A tyrosine on the edge of a beta sheet is the landmark of this site, with a loop phenylalanine nearby and a greasy helix beyond. They belong to our target, a bacterial protein containing a LAGLIDADG homing endonuclease domain.

Target sequence: MFRVEIFQLKHFHAEHLYFLLASIMLNPWYITGFADGEAAFTYSRQGGTFALYFAIKQREDNQHIVEEIQRHFNFVGDIYKGKDKKGPFRAGYTKPSFYYRVTRINELKRIVEHFDKYPLQSEKKQEVYNVWREMVMHKLENYRKVDYDKLRSLAERLSHLNSQSQAFRVHKK

The starting minibinder, 81 residues long: MTIEELVAQIKETQAKIQALFDLPPPEHPQPPPDEDDGANMFIPEGMQPLYDSSTRVELAELNIRLNELMEQLKEAIEAAQ

Predicted structure:
């Protein structure tokens, strides 16, 4: 009957609308699960300071998921494409790596807000995050008066946890 | 705003975001605008940003609008039930 079809179309549209909403936004727990396996909470040393950063590297031409993750964080940070490497013996390209990197301390605040609300599920990754988070919050709270001895101590802990985590995963016997 | 109008605005906003993603990477990426961040100039060796900071600001503005529209759609769906 014509009326039954109209009612079914309205009912179907509501379900379709919920699928539309779900397709636009990543589940925040999906982001955390992705970060458990793929994210780095780390630093680099630059001229007597510690450049903290959050990074996700994605192999292959999977630019879409990296863009969706950046969008989830309201476009803090930048997406970088690794340069293609040309081999002397092949004309073909390996697909480039894509890196989502957040390096600005005010933008790292958004990263902290997420993982404080949606904690990492790997115990080892969560320990790394906690030390990294303390470094981020120290720099945020102590602009232009950062305690560099404190940061160095935290960086040593962070490097130790990263080393221990890799050895634990690979060579637990 | 009606559910139909909200869906149309969401799709239009998504299309604007996608158009910015489809822009070619900058040859000479501009540094980010002035900010309170001591590490803001770090660009890794051998990496190229996909877009500059002005594009990132526009993307952030569109994303705020998209999120607002999505909340309105969610509320409109719930109100219709």
């Amino acid at each position: 009957m014509f009326r039954v079809e109209i009612f079914q179309l309205k009912h179907f549209h509501a379900e379709h609308l919920y699928f539309l909403l779900a397709s636009i936004m990543l589940n925040p727990w999906y982001i955390t699960g992705f970060a458990d396996g793929e994210a780095a909470f780390t630093y680099s040393r630059q001229g007597g300071t510690f450049a903290l950063y959050f990074a996700i590297k994605q192999r292959e031409d999977n630019q879409h998921i990296v863009e969706e993750i950046q969008r989830h964080f309201n476009f803090v940070g930048d997406i970088y494409k690794g340069k293609d490497k040309k081999g002397p013996f092949r004309a073909g390209y390996t697909k480039p790596s894509f890196y989502y990197r957040v390096t600005r301390i005010n933008e790292l605040k958004r990263i902290v807000e997420h993982f404080d609300k949606y904690p990492l599920q790997s115990e080892k990754k969560q320990e790394v995050y906690n030390v990294w988070r303390e470094m981020v919050m120290h720099k945020l709270e102590n602009y232009r008066k950062v305690d560099y001895d404190k940061l160095r101590s935290l960086a040593e802990r962070l490097s130790h946890l990263n080393s221990q985590s890799q050895a634990f995963r690979v060579h637990k016997k | 705003m009606t559910i139909e109008e909200l869906v149309a605005q969401i799709k239009e906003t998504q299309a604007k975001i996608q158009a910015l993603f489809d822009l070619p990477p900058p040859e000479h990426p501009q540094p980010p605008p002035d900010e309170d961040d001591g590490a803001n100039m770090f660009i890794p060796e051998g990496m190229q940003p996909l877009y500059d900071s002005s594009t990132r600001v526009e993307l952030a503005e569109l994303n705020i609008r998209l999120n607002e529209l999505m909340e309105q759609l969610k509320e409109a769906i719930e109100a219709a039930q």

All structures and binding effects here come from computation, not measurement. A short binder strand pairs with the target's sheet around Y80, while two binder helices cover the target's F75 and its helical patch from L17 to M25. Each design is made from the best one so far, called the parent.

## L59N in the second helix

Is L59N a help, a hindrance, or neither? A hindrance, the prediction says. The leucine rests against target F75, whereas asparagine only grazes target Q70. Binder residues F21 and R56 also lose contacts with F75, suggesting that a nonpolar side chain here holds the cluster together.

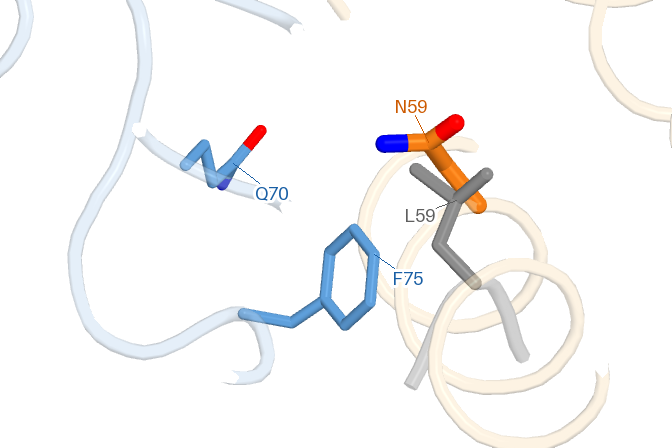
L59N beside target Q70 and F75, with the old side chain gray, the new one orange and target residues blue. Only one of the repeated predictions is pictured each time, with dashes for its possible hydrogen bonds; the text goes by what most predictions agree on, which may be fewer bonds.

## N63S in the second helix

Would N63S be a step backward? Yes, predicted binding worsens. Asparagine hydrogen-bonds to the target's N74 and R71 backbone while nestling against R71 and F75. Serine keeps only the F75 contact, probably because it is too short to reach the polar partners.

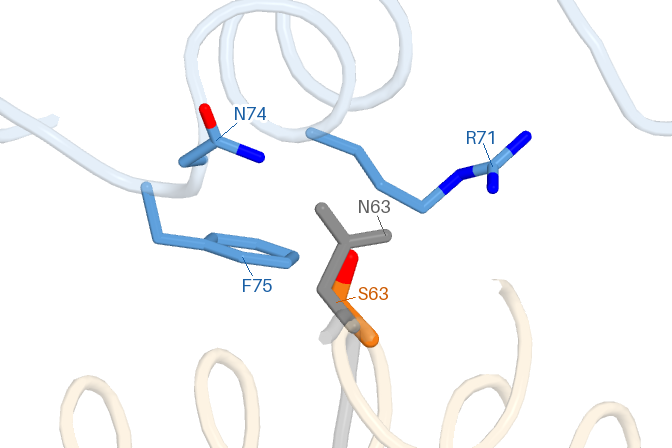
N63S with target R71, N74 and F75.

## V7I in the first helix

Does V7I tend to improve or spoil binding? It is predicted to do neither. Valine skims target L17 and L20, and the larger isoleucine settles against A14 and L17. The binder shifts, gaining contacts with target E15 and Y18 but losing some with I24 and E67, apparently an even trade.

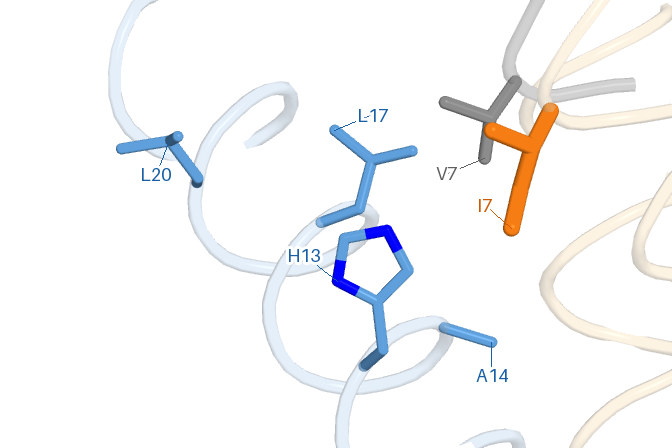
V7I among target H13, A14, L17 and L20.

## F42P in the long loop

Which way does predicted binding move with F42P? Upward. Phenylalanine leans on target Q46, while the proline's backbone accepts a hydrogen bond from target R101. Nearby, binder M41 meets target A51 and Y53, and binder D34 forms a salt bridge with target R104. Proline may steady the loop in a shape that suits the sheet. This design becomes the parent.

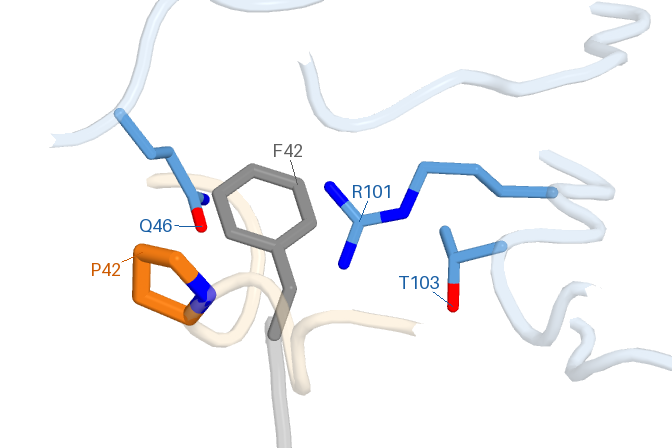
F42P near target Q46, R101 and T103.

## A39S in the long loop

Does the A39S design hold the target more tightly? Seemingly not; its modelled grip stays similar. Alanine hardly reaches target T103, and serine merely brushes T103, R104 and I105. The salt bridge to target R104 passes from binder D34 to E35. The parent keeps alanine.

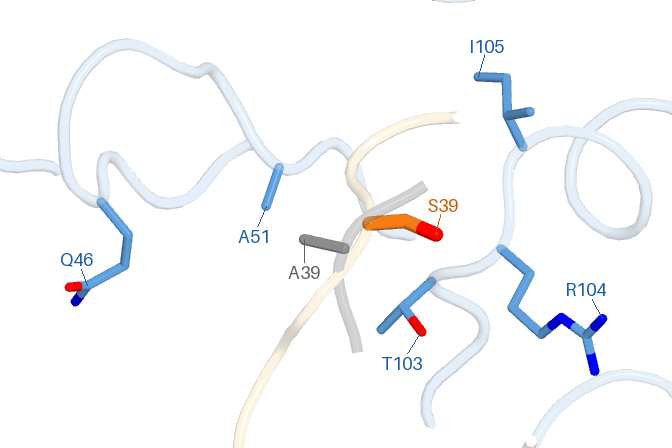
A39S beside target T103, R104 and I105.

## G46Q just before the strand

What is the verdict on G46Q? It is a predicted hindrance. Glycine makes a backbone hydrogen bond with target K83, which glutamine loses. Binder P42 also gives up its bond to target R101, and binder P44 leaves target Y80. Glutamine may bend this turn in a way that unsettles its neighbors.

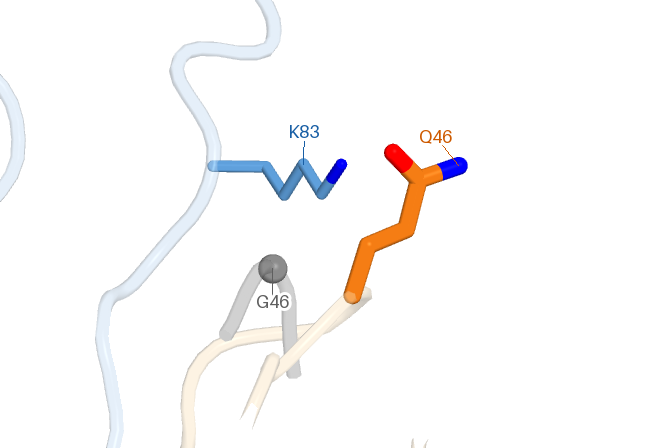
G46Q next to target K83.

## S53Y in the second helix

Would S53Y set the binder back? No, it is a computed step forward, and it joins the parent. Neither serine nor tyrosine touches the target consistently. Target R104 loses both its salt bridge with binder D34 and its unfavorable closeness to binder R56, so the contacts do not clearly explain the gain.

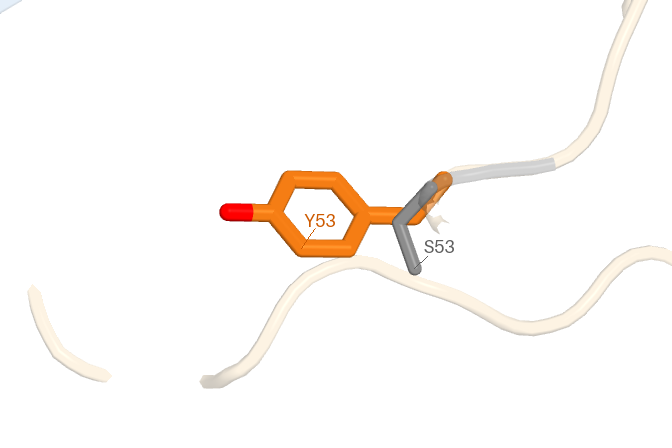
S53Y, with no target residue close enough to draw.

## G46D, N63W and Q81E

Do G46D, N63W and Q81E together improve or spoil binding? They are predicted to spoil it. Aspartate preserves the backbone bond to target K83. Tryptophan keeps asparagine's partners and adds target I24 and M25, while position 81 still only grazes target A14 and Y18.

The visible losses lie elsewhere: binder D36 and D37 let go of target R104, I105 and K139. No single change can be blamed, and none is kept.

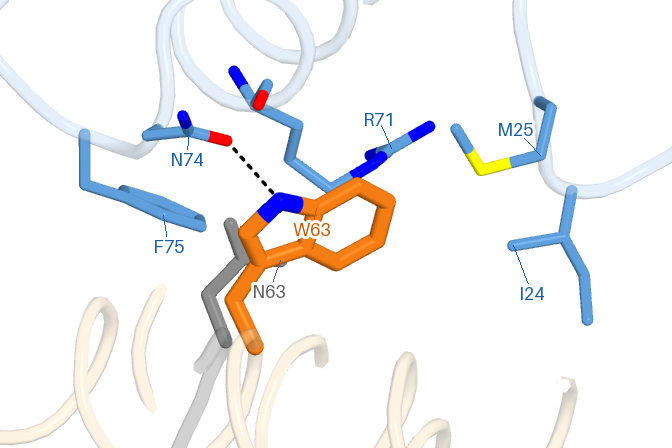
N63W among target I24, M25, R71, N74 and F75.

## V7Q in the first helix

Where does V7Q take predicted binding? Nowhere; it stays flat. In this parent, valine lies against target L20, and glutamine moves over to A14 and L17. Other helix contacts come and go. Since isoleucine also makes little difference, this position looks tolerant, and valine stays.

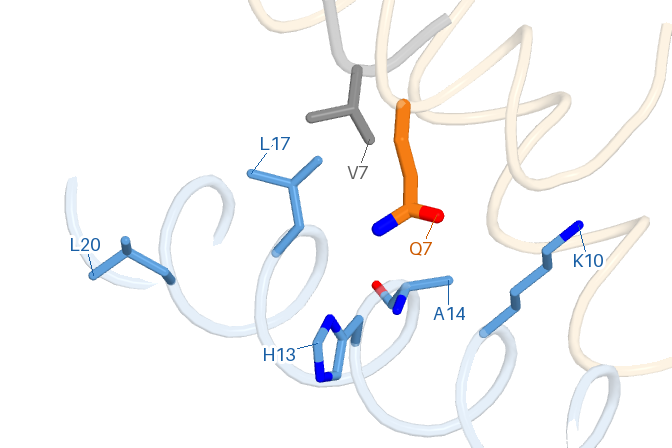
V7Q with target K10, H13, A14, L17 and L20.

## M47Y in the strand

Does M47Y give a tighter hold? Apparently not; the computed grip is much the same. Both side chains lie across target Y80, K81, G82 and Y99. Tyrosine adds hydrogen bonds to target K57 and S97 but loses F98. The new bonds may only repay the cost of displacing water, and methionine remains.

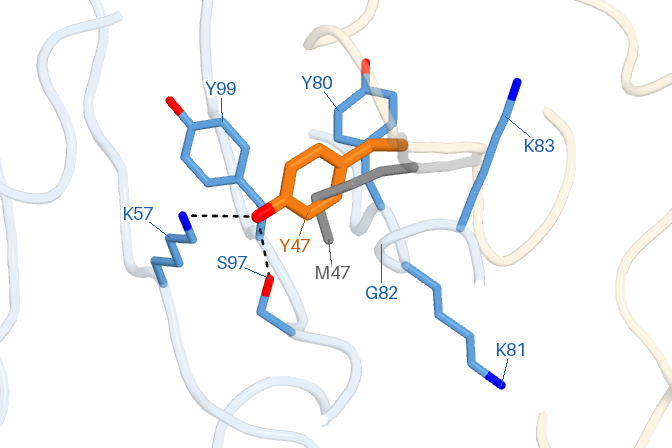
M47Y with target K57, Y80, S97 and Y99.

## F21R in the first helix

Does F21R help, hinder, or do neither? It helps predicted binding and is carried forward. Phenylalanine touches target E67 and F75. Arginine stays against E67, hydrogen-bonds to its backbone and forms a salt bridge with target E68. A long hydrogen-bond donor seems to suit this acidic spot, despite the target's positive R71 nearby.

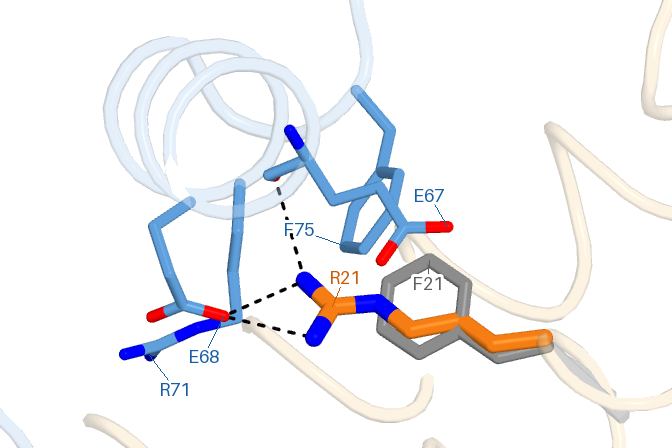
F21R beside target E67, E68, R71 and F75.

## P49V, Y51L and M70A

Would combining P49V, Y51L and M70A be a step backward? No, modelled binding moves forward. Valine, a natural fit for strands, keeps proline's contact with target Y80 and adds D78. Leucine at 51 makes only glancing contact, as tyrosine does. Alanine at 70 retains target I24 and M25 but gives up L21.

Meanwhile, binder R21 moves away from target E68 and R71, hydrogen-bonding to Q70 and touching F75. The credit cannot be divided among the changes, and all three enter the parent.

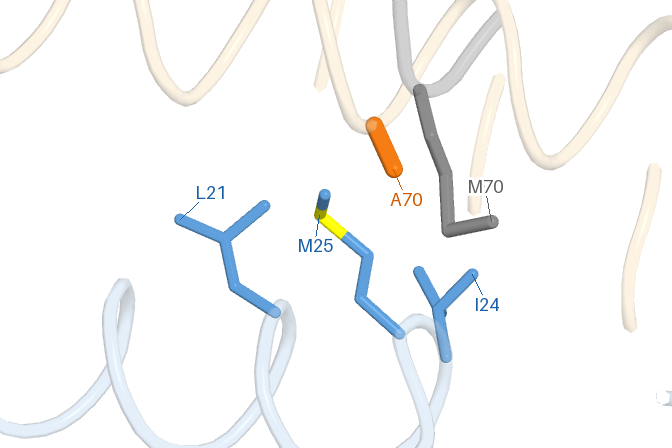
M70A facing target L21, I24 and M25.

## A39Q in the long loop

Is A39Q expected to improve or spoil binding? Neither, it seems. Where alanine scarcely meets target T103, glutamine fits against A51 and I105 and hydrogen-bonds to K139 and the backbones of L52 and T103. However, binder D37 loses its salt bridge to target K139, which may offset the additions. Alanine stays.

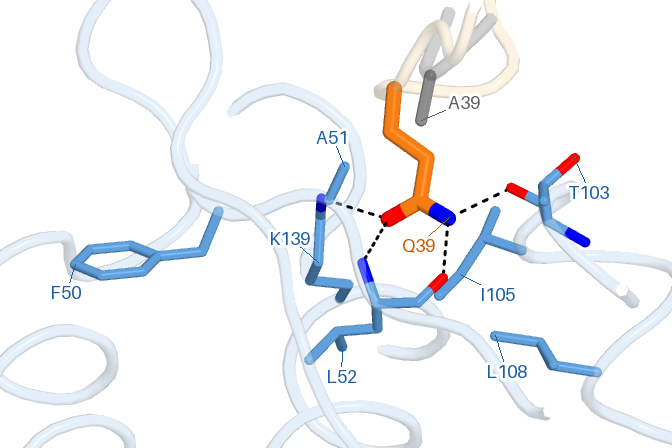
A39Q among target A51, L52, T103, I105 and K139.

## L66F in the second helix

In which direction does L66F move binding? The prediction stays level. Leucine touches target I24, while the larger ring reaches L21 and M25 instead. The binder's first helix loses contacts with target L20 and gains others with R71. Extra bulk appears only to rearrange the fit, so the parent stands.

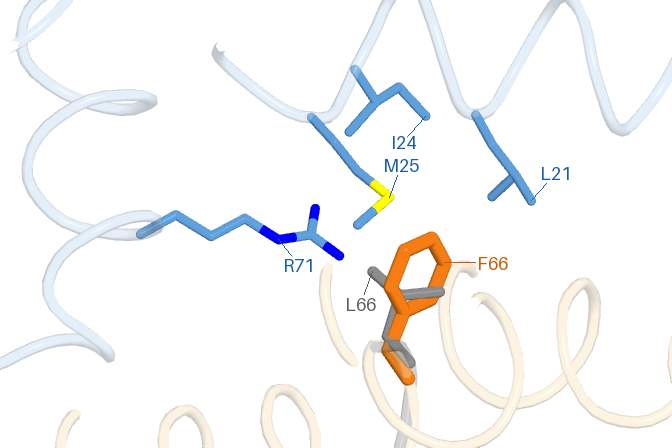
L66F near target L21, I24, M25 and R71.

## D34Q, D36I and L50Q

Does a design with D34Q, D36I and L50Q cling more tightly? Seemingly not; its predicted hold is similar. Position 34 loses a faint contact with target R104, and the new isoleucine finds target Y143. Glutamine at 50 swaps target F98 for Y80 but keeps the backbone bond to I79, which may matter more than the side chain. None is carried forward.

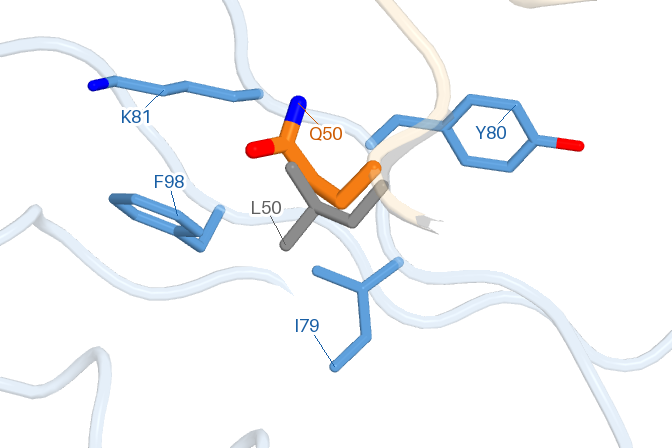
L50Q with target I79, Y80, K81 and F98.

## E35D, D37E and M41L

Are E35D, D37E and M41L a help or a hindrance? Neither, really, as computed. Position 35 gains a salt bridge to target R104, while position 37 trades target I105 and K139 for a hydrogen bond to Y148. Leucine covers the same target residues as methionine: A51, Y53, R101 and T103. Each change preserves its side chain's character, perhaps explaining the tie.

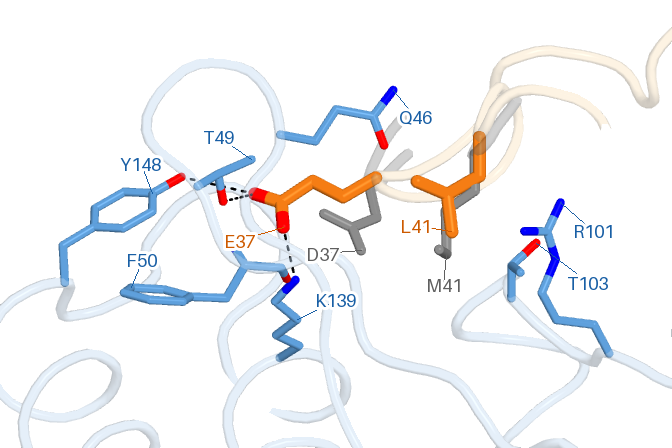
M41L and D37E with target R101, T103, K139 and Y148.

## What this target wants

The best design carries F21R, F42P, P49V, Y51L, S53Y and M70A. Its predicted binding is far better than the start's, and its interface is modelled with confidence.

Its sequence: MTIEELVAQIKETQAKIQALRDLPPPEHPQPPPDEDDGANMPIPEGMQVLLDYSTRVELAELNIRLNELAEQLKEAIEAAQ

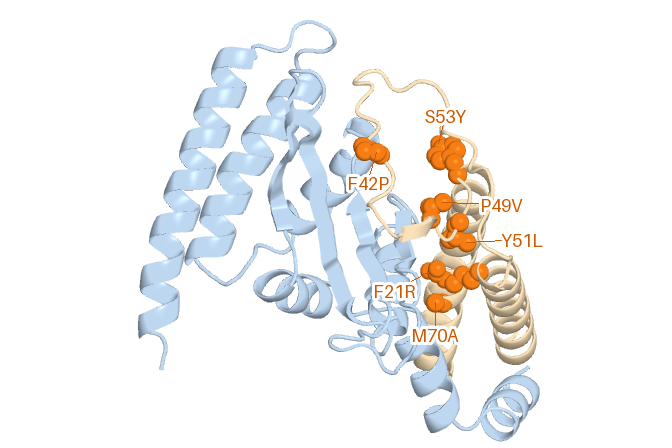
The final complex, with the target pale blue, the binder pale orange and side chains that differ from the start as orange spheres.

The predictions favor backbone pairing from binder positions 46, 48 and 50 to target K83, K81 and I79, with nonpolar side chains at binder 43, 44, 47 and 49 around target Y80. Leading into that strand, they favor a hydrophobic residue at 41, proline at 42 and glycine at 46.

Around target F75, the preferred binder has leucine at 59, asparagine at 63 and arginine at 21, while its R56 pairs with target D78 and E107. Mostly nonpolar helix faces cover target L17, L20, L21 and I24. Tyrosine is favored at binder 53, for reasons the contacts leave open.

The predictions argue against asparagine at binder 59, serine at 63, glutamine at 46, and the combination of G46D, N63W and Q81E. They also give little reason to enlarge binder positions 7, 39, 47 or 66, where new contacts leave computed binding about where it was.